# Reshaping a nanobody interface with a YdhG-like protein

The target was a YdhG-like domain-containing protein from Sphingobacteriaceae, and the binder was a nanobody. Every structure and binding effect described here was predicted by computation, not measured.

Target sequence: MPAKNIDEYISGFPADIQRRLQEVRTAIKQAVPEAEEAIKYAIPTFVLNGNIVSFAAYKNHIGVYPVPKGDEKFERAIASFKAEKSTAQFRHNMPIPLQMISELTRLRVKEMSEEAAVKKIK

Starting nanobody: EVQLVESGGGLVQPGGSLRLSCVGSGRIDESHPMGWYRQAPGQEPEFLARIYVGDILEYADSVKGRFTISRDLAKSTVYLQMDYLKPEDTAVYYCNAIDIATWKEAWGQGTQVTVSS

Co-folded model of the target and the binder:
């Protein structure tokens, strides 16, 4: 059965993975404190006028999606973590760049605001 | 875009078993929840089972204990093992995949399962 909330989701993993998931969750929450926590298709999802970011633990990494467009500095910083389909991957055997996850989250909110404004004009 | 093709349907006697397969033509990976639905004539589609990210499983009460979902990511394939089949299991069976990075769904064309003496 899918977890009912992010606490329950995280509790299903080994202790070291739980700690890494909590760090990712905290980085997202601190970046956009007004976002609400949810579970969508069995994974942690933050919502603010739509789904802003989701994350999940995999065998060898934590995935975060979707990765928004950013400036050249952001694009260079995230390049080694990017995978196909607008996904960032953070391997379990490497430090997690938490400030990058926070920036990704803020850029995601900006991207959604800009998309909403364009749809109203069109 | 993922395209899905079901196979393994057919005619089986009550009490029998079938194994359905659903092969994805795109790159299906562990970020794609995959599931099975069925629809009998004149009825609404019924959810049966889903395998989520991290191999989290969900079953409808109507099939729990008789049906088993599994997948082989190397073959981009999800399976539905159906045991102890009953006439009321007669339906067209559809597989579904969800890309959680885009929230887009893909559906197969369906495969007929008929349980009859």
């Amino acid at each position: 059965m899918p977890a009912k909330n992010i606490d329950e989701y995280i509790s299903g993993f080994p202790a070291d993975i739980q700690r890494r998931l909590q760090e990712v969750r905290t980085a997202i929450k601190q970046a956009v404190p007004e976002a609400e926590e949810a579970i969508k298709y069995a994974i942690p999802t933050f919502v603010l006028n739509g789904n802003i970011v989701s994350f999940a633990a995999y065998k060898n990494h934590i995935g975060v999606y979707p990765v928004p467009k950013g400036d050249e500095k952001f694009e260079r910083a995230i390049a080694s973590f990017k995978a196909e389909k607008s996904t960032a991957q953070f391997r379990h055997n490497m430090p997690i760049p938490l400030q990058m996850i926070s920036e990704l989250t803020r850029l995601r909110v900006k991207e959604m605001s800009e998309e909403a404004a364009v749809k109203k004009i069109k | 875009e993922v395209q899905l093709v079901e196979s393994g349907g057919g005619l089986v006697q009550p009490g029998g078993s079938l194994r359905l397969s659903c092969v994805g033509s795109g790159r299906i990976d562990e970020s794609h929840p995959m599931g099975w639905y069925r629809q009998a004539p004149g009825q609404e589609p019924e959810f049966l089972a889903r395998i989520y990210v991290g191999d989290i499983l969900e079953y409808a009460d109507s099939v729990k204990g008789r049906f088993t979902i599994s997948r082989d990511l190397a073959k981009s394939t999800v399976y539905l093992q159906m045991d102890y089949l009953k006439p009321e299991d007669t339906a067209v069976y559809y597989c579904n995949a969800i890309d959680i990075a885009t929230w887009k769904e893909a559906w197969g064309q369906g495969t007929q399962v008929t349980v009859s003496s």

Residues are numbered sequentially along each chain, without an antibody numbering scheme.

All three binding loops met the target in the starting model. In CDR1, R27 formed a salt bridge with target E84, R27 and H32 hydrogen-bonded to target K85, and E30 lay against target Y58. In CDR2, Y52 covered target P2, Y41 and A42, V53 met target I43 and Y58, and I56 rested on the target's N-terminus. In CDR3, I98, W103 and E105 gathered around target Y41, while I100 sat against target I43 and Y65.

Each variant was built from, and compared with, the best design so far, called the reference.

## CDR1, CDR2 and the target's N-terminus

The first variant combined S31R and Y52E. S31 had only grazed target Y58, whereas Y52 lay against target P2, Y41 and A42. The variant was predicted to bind worse, and it could not be placed reliably on the target. Trading an aromatic ring for a charge on a largely nonpolar patch may have been costly, though the long arginine could also have interfered.

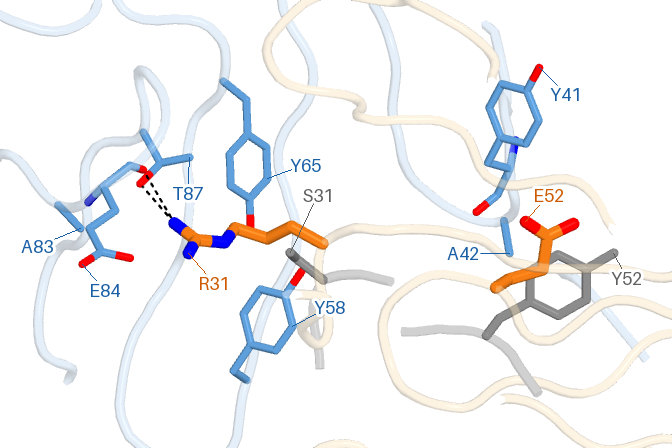
S31R and Y52E near target Y41, A42, Y58 and Y65, with old side chains in gray, new ones in orange and target residues in blue. Here and below, any dashes link polar atoms that lie close in one sampled model; the text follows the consensus of the predictions, so the two can differ.

I56Y and D99E came next, replacing an isoleucine that rested on target M1 and P2 and an aspartate at the fringe of target K85. Predicted binding was worse, with no dependable pose. Both side chains grew, so crowding was possible at either site.

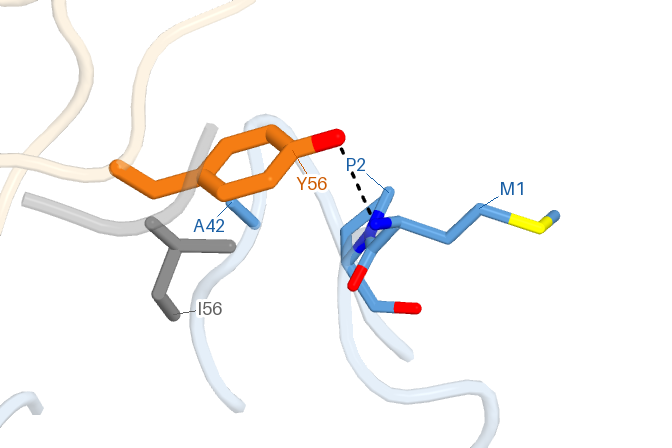
I56Y beside target M1, P2 and A42.

I56E changed the same contact with target M1 and P2, this time alongside L57Y, whose leucine brushed target M1. This pair was also predicted to bind worse and gave no clear pose. Glutamate would be a poor chemical partner for methionine and proline, but its effect was not separated from the tyrosine's.

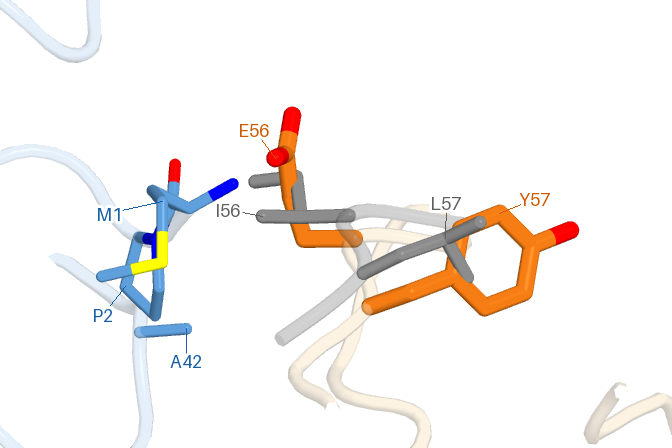
I56E and L57Y with target M1, P2 and A42.

## The target's K85 loop and the surface around Y41

I56Y, at the contact with target M1 and P2, was then paired with A101E. A101 lightly touched target Y65, P66, K85 and T87. The prediction was for worse binding, and the pose was uncertain. A lysine nearby does not guarantee a salt bridge: glutamate needs room, and this position may have offered little. The tyrosine could equally have been responsible.

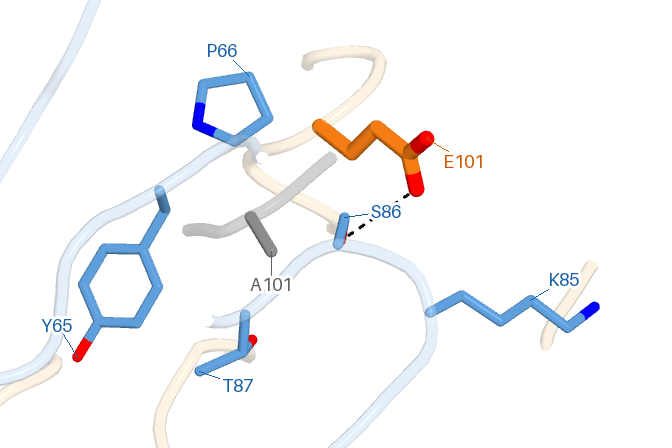
A101E among target Y65, P66, K85, S86 and T87.

R27E reversed the charge of the residue that formed a salt bridge with target E84 and a backbone hydrogen bond to target K85. The variant was predicted to bind about as well as the reference, which was retained. E27 lost the salt bridge but kept the backbone bond and lay against target K85. The salt bridge was apparently dispensable, perhaps because water competes well with exposed charge pairs, or because the new contact compensated.

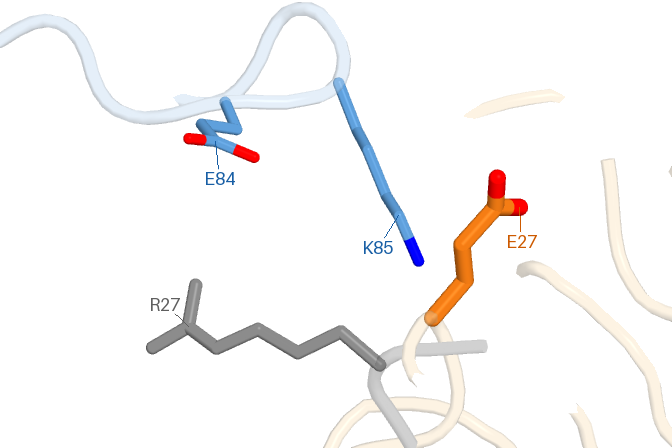
R27E next to target E84 and K85.

I100P and E105Q altered CDR3, where I100 met target I43 and Y65 and E105 hydrogen-bonded to target Y41. Together they were predicted to bind worse, leaving no reliable pose. Proline restricts the backbone and offers less reach, while glutamine lacks the charge that can strengthen a hydrogen bond. Either could have mattered.

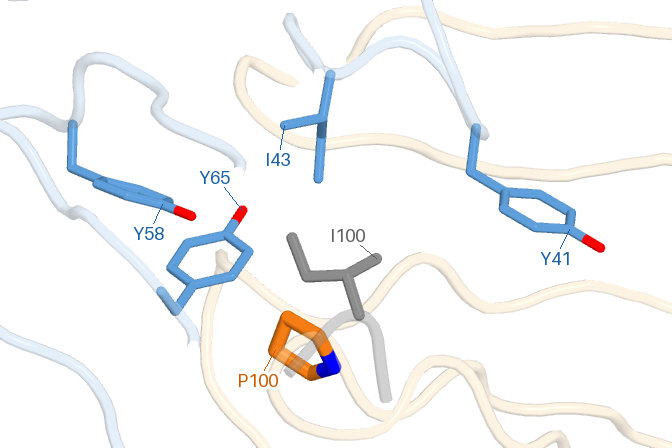
I100P with target Y41, I43, Y58 and Y65.

## Across the three loops

One variant gathered R27H, L57F, I98L and A101G. R27 had engaged target E84 and K85, and I98 had rested on target Y41. L57 skimmed target M1, and A101 skimmed target Y65 and the neighboring loops. The combination was predicted to bind worse. With no trustworthy pose and changes in every loop, the cause could not be located.

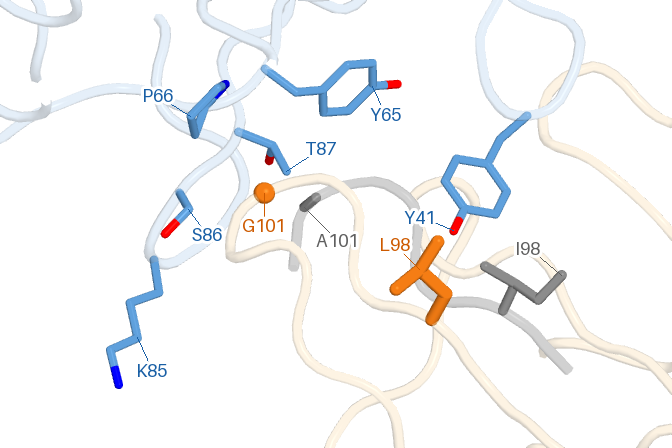
A101G and I98L near target Y41, Y65, P66, K85 and T87.

R27I, P33Y, L57K and I98F followed. These replaced the partner of target E84, slight contacts from P33 to target Y41 and from L57 to target M1, and the closer contact of I98 with target Y41. Binding was again predicted to be worse, and no pose was well supported. The new rings at positions 33 and 98 may have crowded the space around target Y41.

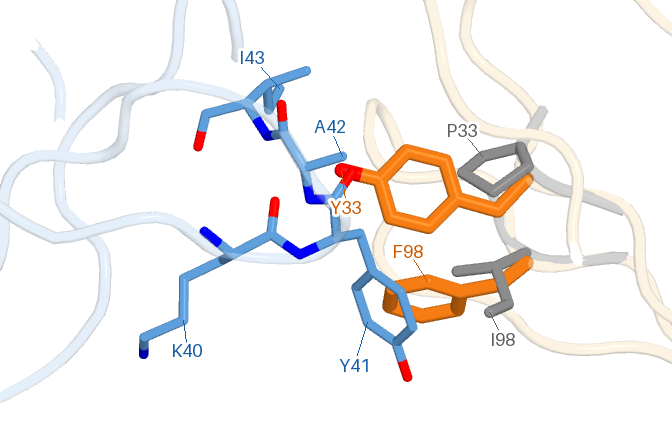
P33Y and I98F near target K40, Y41, A42 and I43, with the variant laid onto the earlier design's pose.

Another set comprised L57G, E58N, I100L and E105I. L57 and E58 lay at the edges of target M1 and P2, I100 met target I43 and Y65, and E105 bonded to target Y41. This variant was predicted to bind worse and lacked a convincing pose. Isoleucine cannot make the side-chain hydrogen bond of E105, and glycine may have loosened CDR2, but neither was tested alone.

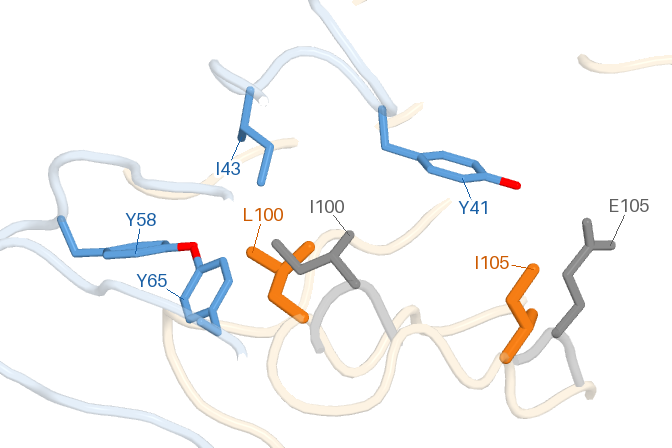
I100L and E105I with target Y41, I43, Y58 and Y65.

## Beside target P2 and Y65

E58F was a single replacement at a nanobody position that had scarcely reached target P2. It was predicted to bind worse, with the pose left unresolved. So faint an original contact did not explain the result. A peripheral residue may still matter to the nanobody's own shape.

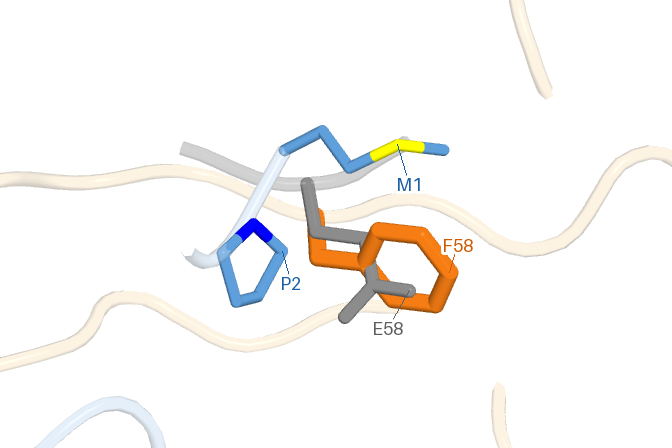
E58F beside target M1 and P2.

A101W put the largest side chain where alanine had lightly touched target Y65, P66, K85 and T87. The model predicted worse binding and offered no reliable placement. Light contact with several neighbors can indicate a confined space, and the indole ring probably did not fit.

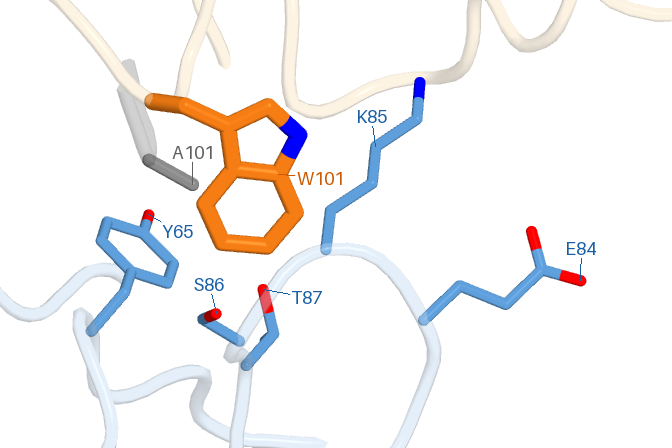
A101W near target Y65, E84, K85, S86 and T87, with the variant laid onto the earlier design's pose.

I100Y replaced the isoleucine lying against target I43 and Y65. This variant was predicted to bind far better and became the reference. Y100 kept both contacts and added a hydrogen bond to the backbone of target Y41, while nanobody W103 shifted its contact from target N51 to I43. Tyrosine probably suited the site because its ring covered nonpolar surface and its hydroxyl could reach a polar backbone group, something isoleucine, leucine and proline cannot do.

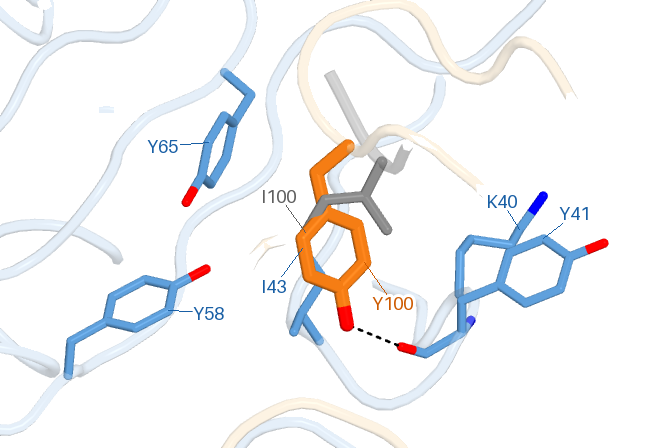
I100Y among target K40, Y41, I43, Y58 and Y65.

## Around target Y58 and the CDR3 contacts

E30D, S31T, Y52F and L57I were all chemically conservative. In the new reference, E30 lay on target Y58, S31 on target Y65, and Y52 on target P2, Y41 and A42, while L57 shared a backbone hydrogen bond with target M1. The variant was predicted to bind worse. All those contacts survived, and T31 also reached target Y58, so the contacts did not account for the loss.

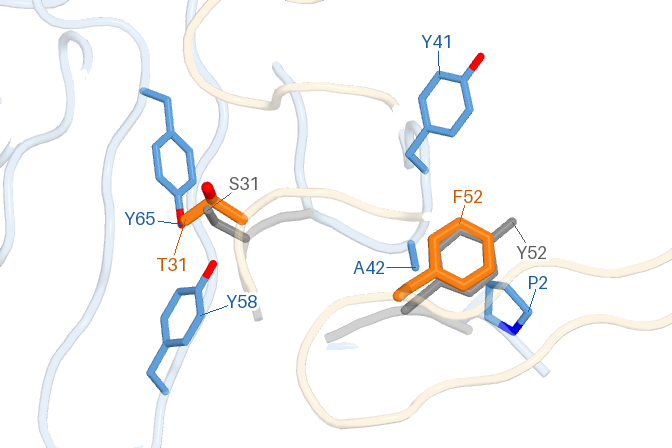
Y52F and S31T with target P2, Y41, A42, Y58 and Y65.

V53P and A101S changed a valine resting on target Y58 and an alanine grazing target Y65, P66 and the K85 loop. The pair was predicted to bind better, and both were carried forward. P53 stayed on target Y58 and S101 settled against target K85, although nanobody H32 lost its hydrogen bond to that lysine. Proline may have steadied CDR2, and serine may have been small enough to fit its polar surroundings. Their shares of the gain were unknown.

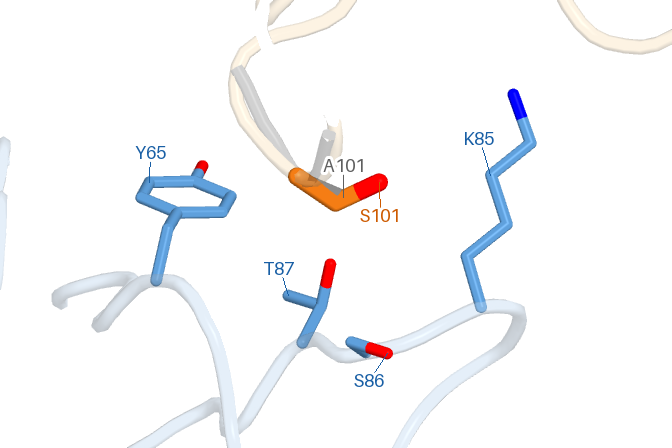
A101S beside target Y65, K85, S86 and T87.

Y100I and S101A restored two starting residues. Y100 had bonded to the backbone of target Y41 and lain against target Y41, I43 and Y65, while S101 had met target K85. Predicted binding was far worse, so the reference stood. I100 kept only target I43 and Y65, and A101 made just glancing contacts. Elsewhere, hydrogen bonds from L57 to target M1 and from E105 to target Y41 disappeared, suggesting that the wider interface had shifted.

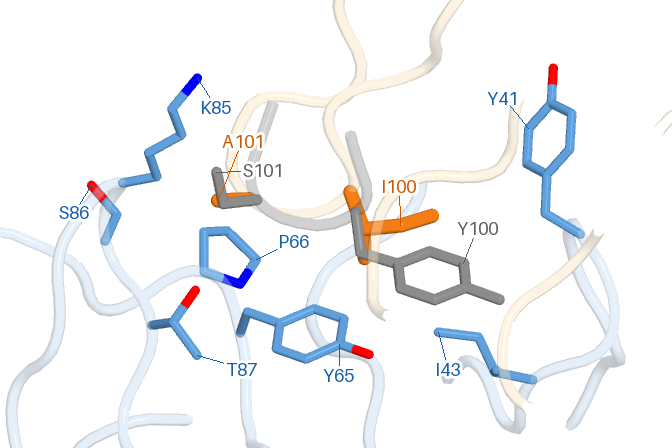
Y100I and S101A with target Y41, I43, Y65, P66, K85 and S86.

Y100I was then made alone, replacing that same partner of target Y41, I43 and Y65 while keeping S101. It too was predicted to bind far worse. The bond to the target backbone vanished, as did the L57 and E105 hydrogen bonds and the contact of W103 with target I43. New contacts, including a salt bridge from nanobody E1 to target K85, did not compensate. Losing the tyrosine was therefore enough for a large predicted drop, perhaps because it also held neighboring contacts in register.

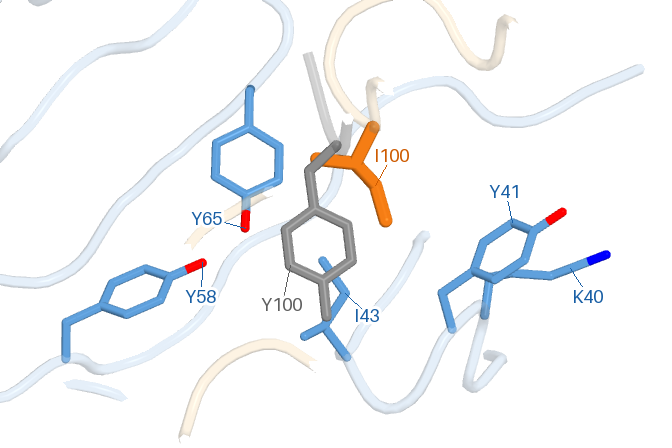
Y100I with target K40, Y41, I43, Y58 and Y65.

## Target E84, the N-terminus and Y41

R27N, I56V, I98V and W103M each shrank a side chain. R27 had paired with target E84, I56 had rested on target M1 and P2, I98 on target Y41, and W103 on target K40, Y41 and I43. The variant was predicted to bind better and became the reference. N27 hydrogen-bonded to target E84, both valines kept their predecessors' contacts, and M103 retained target Y41 and I43. E105 now also lay against target Y41. Smaller groups may have allowed a closer fit, though no single replacement could be credited.

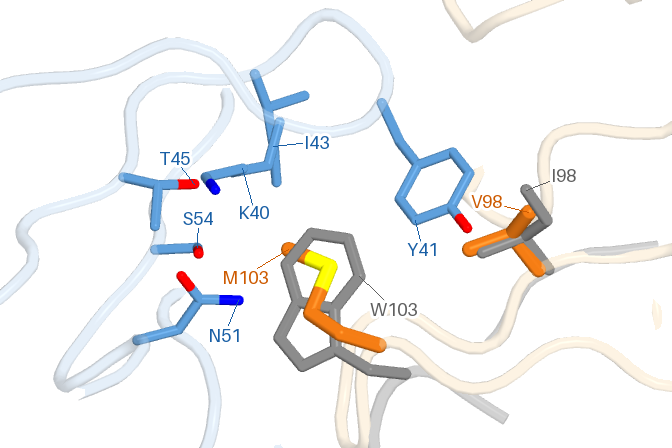
W103M and I98V near target K40, Y41, I43, T45, N51 and S54.

N27Y and V56K replaced the hydrogen-bond partner of target E84 and the valine on target M1 and P2. The result was predicted to bind far worse. Y27 leaned on target E84 without the hydrogen bond, and K56 found no stable contact. Since position 27 had earlier tolerated a charge reversal, the lost nonpolar contact at position 56 was a plausible cause, but the two were not separated.

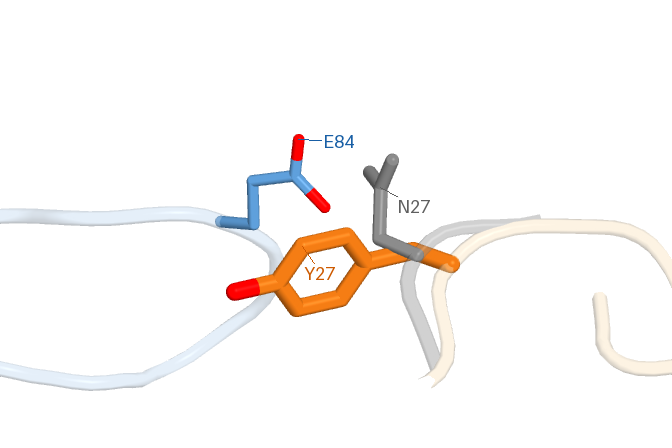
N27Y next to target E84.

R50S, L57R, V98A and Y100G were combined in another variant. R50, V98 and Y100 all lay against target Y41, with Y100 also bonding to its backbone and meeting target I43 and Y65. L57 made the backbone bond to target M1. The prediction was for far worse binding, with no credible pose. Stripping away so much of the surface around target Y41 was the likely reason, consistent with the earlier losses of Y100.

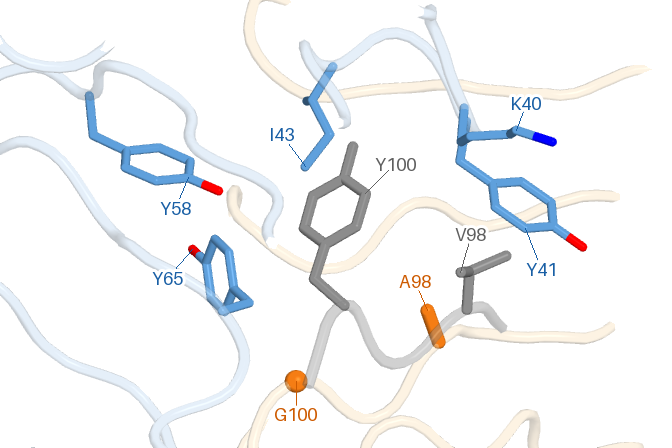
Y100G and V98A near target K40, Y41, I43, Y58 and Y65, with the variant laid onto the earlier design's pose.

## The resulting interface

The best design carried R27N, V53P, I56V, I98V, I100Y, A101S and W103M. It was predicted to bind far better than the starting nanobody, and its interface was modelled with confidence.

Final nanobody: EVQLVESGGGLVQPGGSLRLSCVGSGNIDESHPMGWYRQAPGQEPEFLARIYPGDVLEYADSVKGRFTISRDLAKSTVYLQMDYLKPEDTAVYYCNAVDYSTMKEAWGQGTQVTVSS

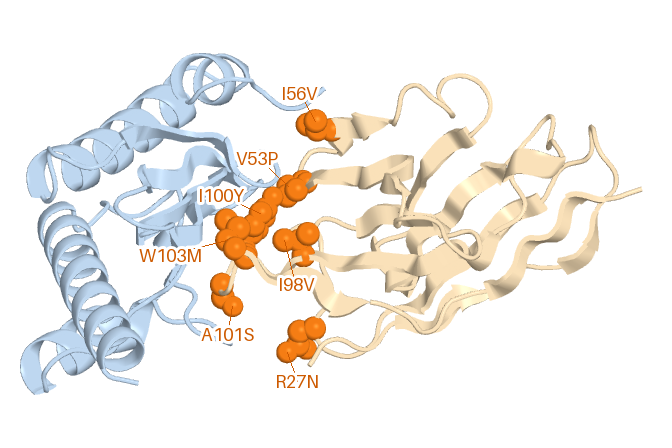
The whole final complex, with the target in pale blue, the nanobody in pale orange and side chains that differ from the start as orange spheres.

## What this target wants from a binder

The predictions favored an interface centered on target Y41, I43 and Y65. The clearest preference was for tyrosine at nanobody position 100, combining nonpolar contact with a hydrogen bond to the backbone of target Y41. In the best design, R50, Y52, V98 and M103 surrounded that target residue, and E105 hydrogen-bonded to it.

At target M1 and P2, the favored designs had a compact hydrophobic residue at position 56, with L57 supplying a backbone hydrogen bond. E30, S31 and P53 covered target Y58. Position 101 suited a small residue, finally a serine against target S86. Position 27 needed no positive charge, and asparagine served as a partner for target E84. Most of these preferences came from combined replacements and were less certain than that for Y100.

The predictions argued against removing Y100, placing tryptophan at position 101 or phenylalanine at position 58, and, more tentatively, putting a charged or aromatic residue at position 56.